# Designing a nanobody against the phosphatase PhoE

The target is the broad specificity phosphatase PhoE from Aquamicrobium.

Target sequence: MEQKSLSQAQRLATQIPDADRVWHGPELMVLETANALGLKGEPVAALADQNFGLWAGRRLAELDPAELAAWMSDPDVAPHGGETLNDLRRRIAAFLKENLGLSGHTLAITHPAVIRAAVCEVLGAPSQAFRAVDVQPLSLTHFTSDGRRWALRMVSR

Starting nanobody, numbered sequentially: ELQLVESGGGLVQAGGSLTVSCAASGFIDDDYYIGWSRQAPGKERELVAAINSKGSTYYADTVKGRFTISRDNAKNTLYLQMNSLKPEDTAMYYCAKYDFRSGDFSEYWGQGTQVTVSG

Predicted complex (target, then binder):
Amino acid sequence: MEQKSLSQAQRLATQIPDADRVWHGPELMVLETANALGLKGEPVAALADQNFGLWAGRRLAELDPAELAAWMSDPDVAPHGGETLNDLRRRIAAFLKENLGLSGHTLAITHPAVIRAAVCEVLGAPSQAFRAVDVQPLSLTHFTSDGRRWALRMVSR
Amino acid sequence: ELQLVESGGGLVQAGGSLTVSCAASGFIDDDYYIGWSRQAPGKERELVAAINSKGSTYYADTVKGRFTISRDNAKNTLYLQMNSLKPEDTAMYYCAKYDFRSGDFSEYWGQGTQVTVSG
């Protein structure tokens, strides 16, 4: 897991497009990211990180290898008692559907798992593709809505 | 930068044995979950064996009793001993390191080594 540095956040802050609203996940880490970017936003529960249940905060060596393998191989299992991969996708699909008609520009500060789920939902990709979406720390991912469908927008760097 | 390099694949007759190796270079912390996955043409990738930093192991039911995973920490090398090989074991075998901590999911993969079981 990469630690964000203050200098990386400050450089990103100069590149963030103006937004009509700023939303962030409810966790302290994403609030701290918003603050480091100089942004005031509203917490949105749907932007929360994947719920890892009893695995949260544990070392890999403390987890049962067979449970980890099941987690990796089946998007409908949650050995930790939290969200399965497909539970996460359903939560994010509902969030996207709820906001299809929203006008203006929204900046959402969230977690790589949420972004991966959103990309998979927008593309109609199976959950196995979740691992094919590489989300860099402090990266920007763009989606557009025409009121009926979301699209993933590829932008110049 | 972590690099994983598989070797030891090849052609083997059914019922035979083969050992594949994965040499890791770069940083690996002391809390890991690493293993072997395989992918046959037209099939989804399957985790067949894994080992954590305490030495606890996992084996898929399709290989249990036939495959053995081990790690030589001094050589930073992961092994998969494959016995009683069957034609359905034919696949590209990948060494991979997995990280599920702190709500982030990441995988680090090698390039793979081909194992072909004839017969």

All structures and effects here come from comparing computer predictions, not from measurements.

## CDR2, CDR3 and the surface around target L60

The first candidate combines S53R, R101N and G103Y. The original residues only graze the target, at A61, at L60, and at D49 and F52, respectively. Predicted affinity falls sharply, and no reliable pose emerges. Crowding by the larger side chains at 53 and 103 is one possible cause. The starting design remains the reference, the best design so far, on which each candidate is built.

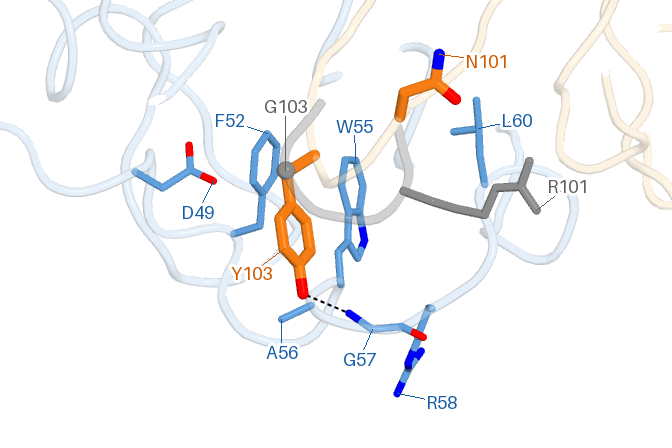
G103Y and R101N near target D49, F52 and L60, with old side chains gray, new ones orange and the target blue. In every panel, a dashed line is a polar contact in that particular model; only those that persist from model to model count as bonds in the text.

Y58L replaces a CDR2 ring lying against target P65, A66 and A69. The candidate is predicted to bind worse and cannot be placed with confidence. Branched leucine may fit this helix surface poorly.

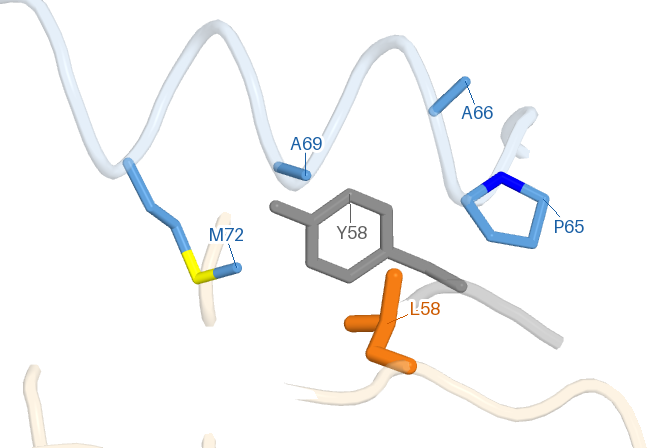
Y58L beside target P65, A66 and A69.

Next come S56K, F100Y and E107R. S56 touches target P65, F100 sits against target L60, L68 and W71, and E107 pairs with target R131. The modelled interaction gets stronger, and all three mutations enter the reference. Y100 adds target F52, W55 and L63 and hydrogen-bonds to the W55 backbone, R107 forms a salt bridge with target D134, and K56 stays on target P65. Together, the gains seem to outweigh lost bonds to target R116.

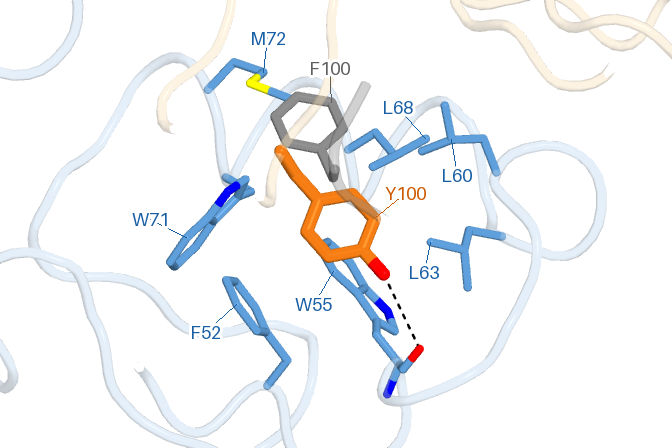
F100Y among target F52, W55, L60 and W71.

K54A, D99E and Y100L change a lysine resting on target A61, an aspartate with no steady partner, and the new tyrosine. Predicted binding is much worse. The pose shifts, and L100 keeps only target F52, W55 and L60, while A54 and E99 make glancing contact. Losing both packing and a backbone bond may contribute.

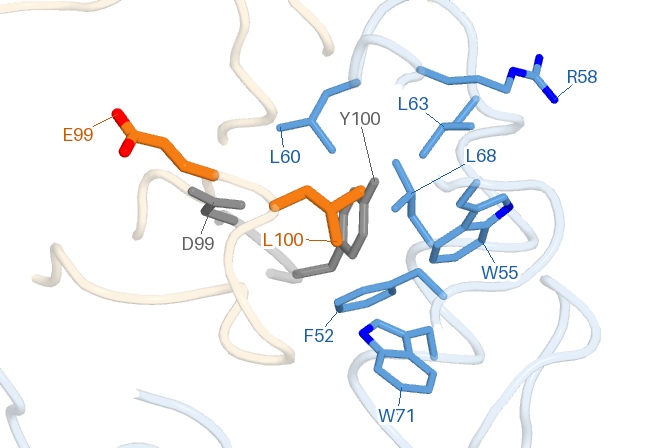
Y100L and D99E near target F52, W55 and L60.

## CDR1 and position 100

D30R, K56W and Y100M alter the residues that meet target R59, P65 and the hydrophobic patch around W55, respectively. The modelled interaction gets far weaker, with no dependable pose. Putting arginine beside target R59 could turn a salt bridge into repulsion, though any of the mutations may share the blame.

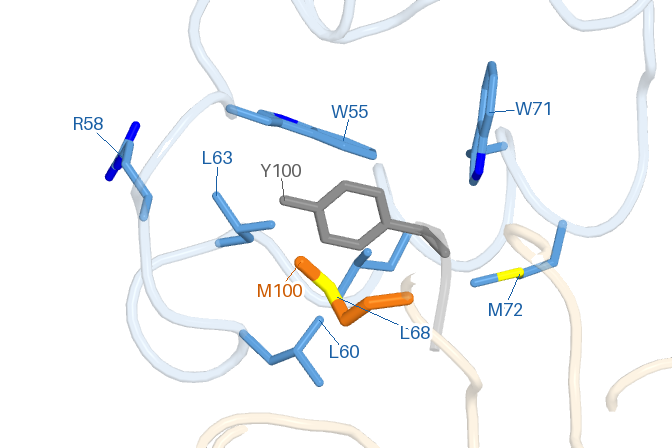
Y100M, overlaid on the reference pose, near target W55, L60 and L68.

Another candidate carries D30T, Y33R and Y100N. Besides revisiting 30 and 100, it replaces a tyrosine that touches target P65 and L68 and bonds to the P65 backbone. Predicted affinity drops steeply, and the placement is uncertain. Disturbing three anchors at once is probably too much.

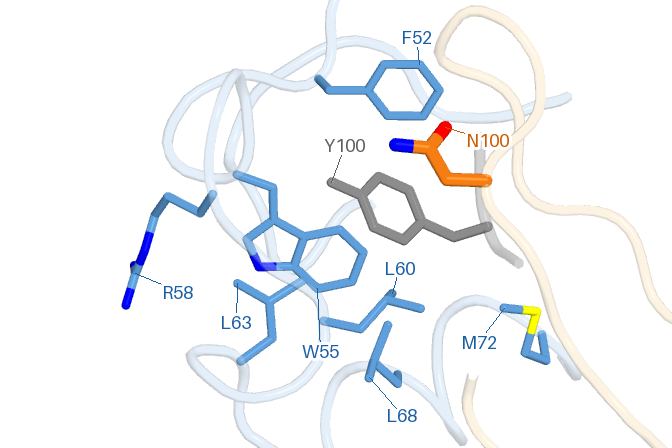
Y100N, overlaid on the reference pose, near target F52, W55 and L60.

Y33T alone removes that same ring from target P65 and L68. It is predicted to be harmless but no help, so the reference stands. T33 still touches target L68 and bonds to the target L60 backbone, while binder N52 and S53 gain backbone bonds nearby. These plausibly offset the lost contacts.

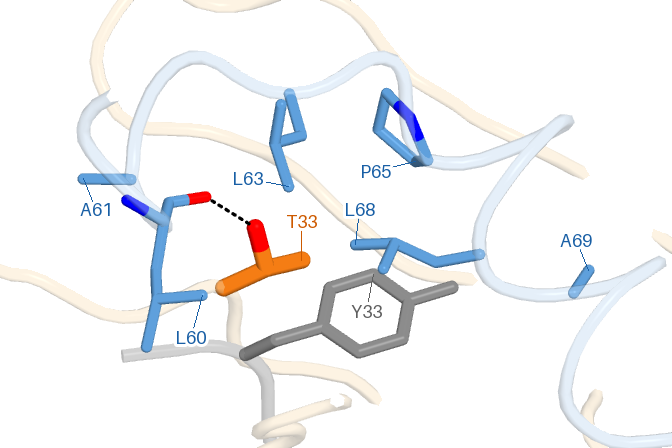
Y33T beside target L60, P65 and L68.

Y33T returns with Y100W, in the hydrophobic patch, and G103N, at a glycine skimming target R116 and R131. This combination is predicted to bind worse. W100 lacks tyrosine's bond to target W55 and its contact with target W71, and N103 adds only faint contacts. Since Y33T alone is neutral, the other two are likelier causes.

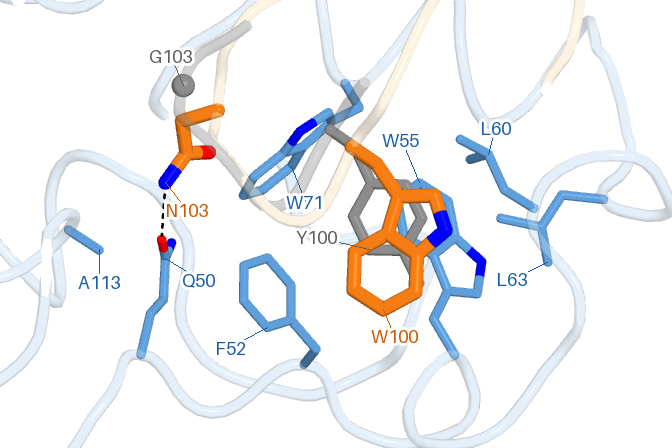
Y100W and G103N near target F52, W55 and W71.

Y100R puts a flexible, charged chain in place of the ring in that patch. Predicted affinity rises, giving a new reference. In a shifted pose, R100 leaves the patch and hydrogen-bonds to the backbone of target R58, while binder Y33 moves onto target L60 and A61. The benefit may come from the whole rearrangement more than from one bond.

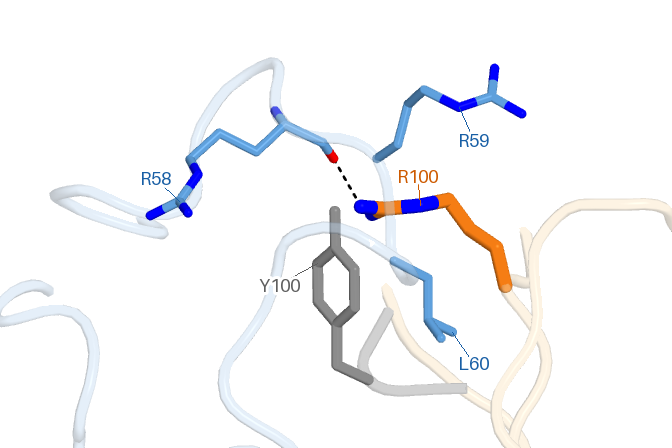
Y100R near target R58, R59 and L60, with the old binder overlaid on the new pose.

D31F, R100Y and S106P follow. D31 bonds to the backbone of target L60 and A61, R100 to that of target R58, and S106 brushes target M72. The set is predicted to be very harmful and yields no trustworthy pose. Phenylalanine cannot make aspartate's side-chain hydrogen bonds, and proline may distort CDR3.

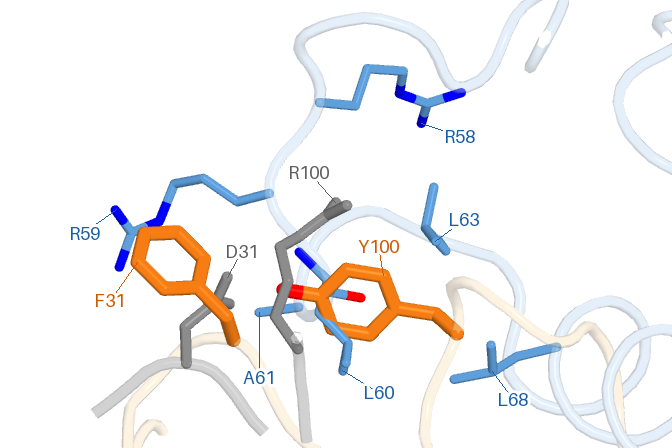
R100Y and D31F, overlaid on the reference pose, near target R58, L60 and A61.

## CDR3 at target M72 and D134

The next mutations are D99N, R101H and R107K. D99 only skims target L60. In the current pose, R101 pairs with target D134 and bonds to the backbone of target R131 and V133, while R107 hydrogen-bonds to target M72 and S73. The modelled interaction weakens greatly. Neither H101 nor K107 keeps those bonds, suggesting that arginine's reach and multiple hydrogen-bond donors matter here.

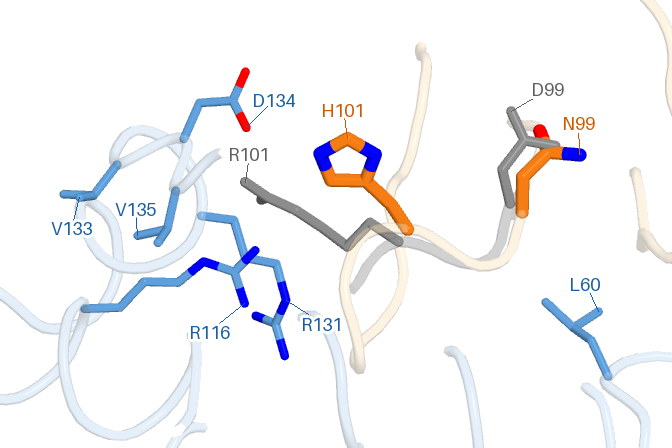
R101H and D99N near target L60, R131 and D134.

K54P, D104L and R107S replace a lysine near the like-charged target R59, an aspartate bonded to target W71 and R131, and the arginine at target M72. Predicted affinity plunges. The pose moves, with P54 against target E62, L104 in the hydrophobic patch and S107 without a steady partner. The new packing apparently cannot repay the lost polar bonds.

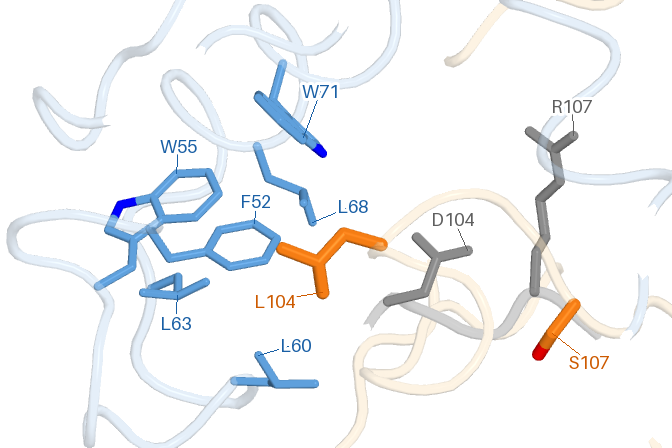
D104L and R107S with target W55, L68 and W71, the old binder overlaid on the new pose.

D31L, D99I and R101W put hydrophobic side chains at two positions by target L60 and one by target D134. The candidate is predicted to bind far worse and finds no convincing pose. Losing the hydrogen bonds at 31 and 101 is a likely reason.

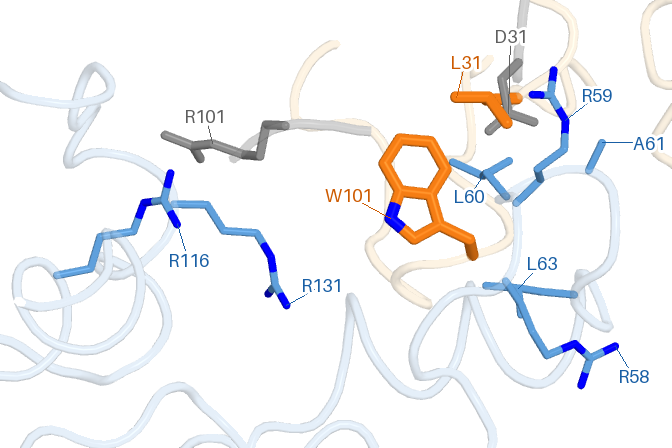
R101W and D31L, overlaid on the reference pose, near target R59, L60 and R131.

R107K now comes alone, keeping the positive charge of the residue at target M72 and S73. The modelled interaction gets much weaker. The pose shifts, and K107 merely brushes target D134. Charge alone seems insufficient, probably because lysine's amine cannot reproduce the bonding geometry of arginine's flat guanidinium group.

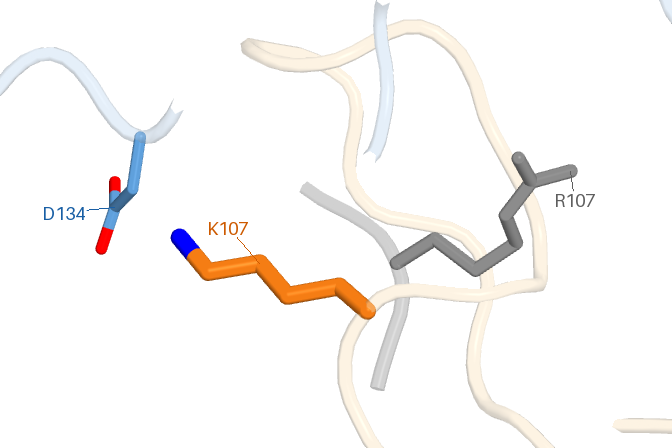
R107K near target D134, with the old binder overlaid on the new pose.

## Along the target helix from P65 to S73

Y33T, K54N and Y58S shrink two tyrosines that touch target P65 and neutralize the lysine near target R59. Together they are predicted to be helpful, and the reference takes all three. T33 and S58 still meet target P65, while N54 grazes target A61. Less repulsion or an easier fit could explain the gain, but no mutation is isolated.

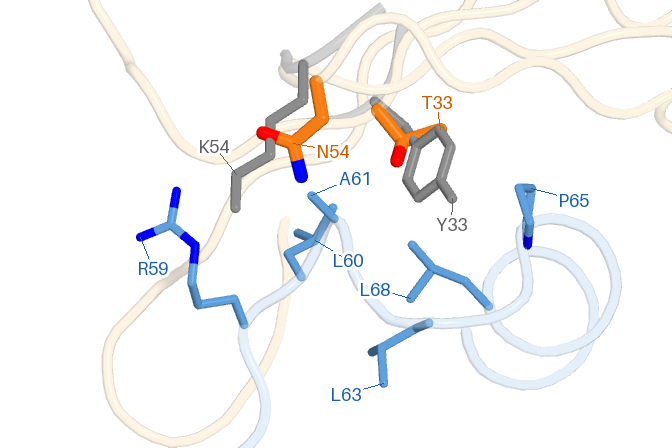
Y33T and K54N near target R59, A61 and P65.

R107P swaps the arginine bonded to target M72 and S73 for a rigid ring. Predicted affinity falls a long way. P107 still touches target M72 but makes neither hydrogen bond, and binder Y98 loses its hold on the helix. Both losses probably matter.

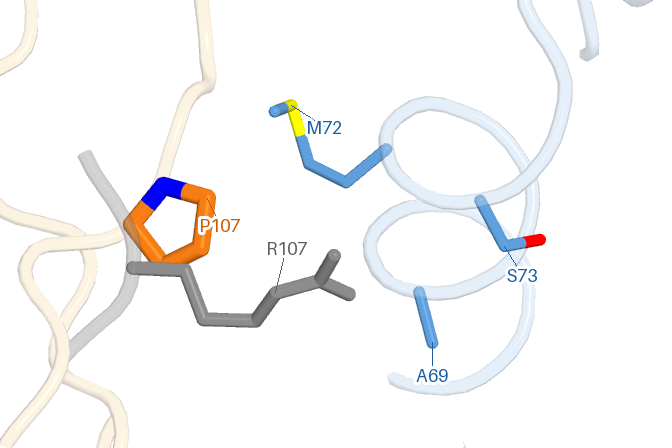
R107P beside target A69, M72 and S73.

R100F restores the starting residue where arginine bonds to target R58 and leans on target L60. The result is a weaker modelled interaction. F100 fills the hydrophobic patch, but the pose shifts and binder R101 loses its bond to target R131. A ring here may compete with binder F105, which occupies that patch in the reference.

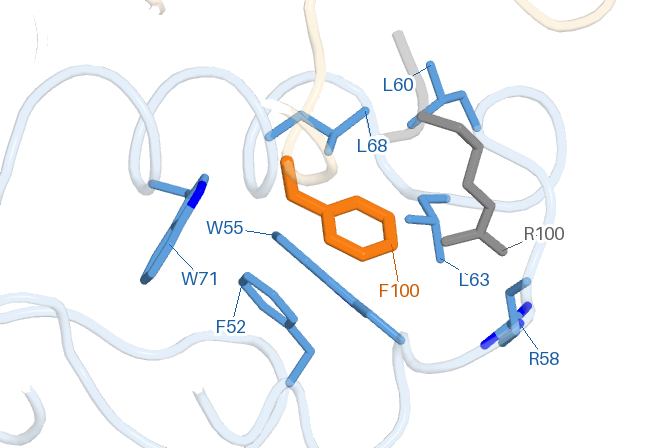
R100F among target F52, W55 and W71, with the old binder overlaid on the new pose.

S58Y brings tyrosine back in place of the serine on target P65. Predicted affinity is essentially unchanged, and the reference keeps serine. Y58 also reaches target A66, a contact that appears to add little.

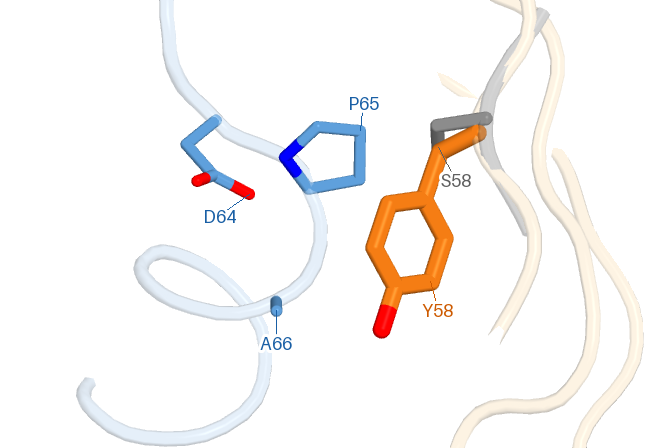
S58Y beside target D64, P65 and A66.

## The whole interface

The best design carries Y33T, K54N, S56K, Y58S, F100R and E107R. It has a confidently modelled interface and is predicted to bind far better than the start.

Final sequence: ELQLVESGGGLVQAGGSLTVSCAASGFIDDDYTIGWSRQAPGKERELVAAINSNGKTSYADTVKGRFTISRDNAKNTLYLQMNSLKPEDTAMYYCAKYDRRSGDFSRYWGQGTQVTVSG

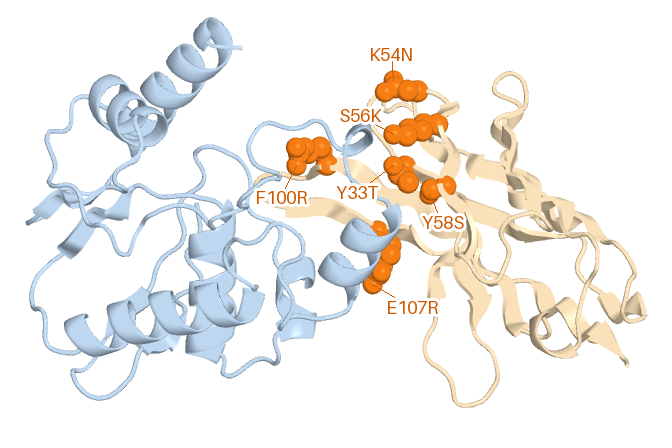
The final complex, with the target pale blue, the binder pale orange and side chains that differ from the start as orange spheres.

The predictions favor a hydrophobic center surrounded by polar bonds, many to the target's backbone. Binder F105 covers target W55, L60, L63, L68, W71 and M72, with binder Y98 alongside on the helix.

Around that center, they favor arginine at binder 100 for the target R58 backbone, and at 107 for target M72 and S73. Single mutations support both choices. Binder D30 and D31 at target R59 to A61, R101 at target D134, and D104 at target W71 and R131 also look worth keeping, though they change only in combinations. Beside target P65, small polar residues suffice at binder 33 and 58, and a neutral residue at 54 may help.

The predictions argue against replacing R107, even with lysine, against leucine at binder 58, and against trading polar anchors for hydrophobic bulk. Even a well-packed ring at binder 100 can lower predicted affinity when the rest of the interface shifts around it.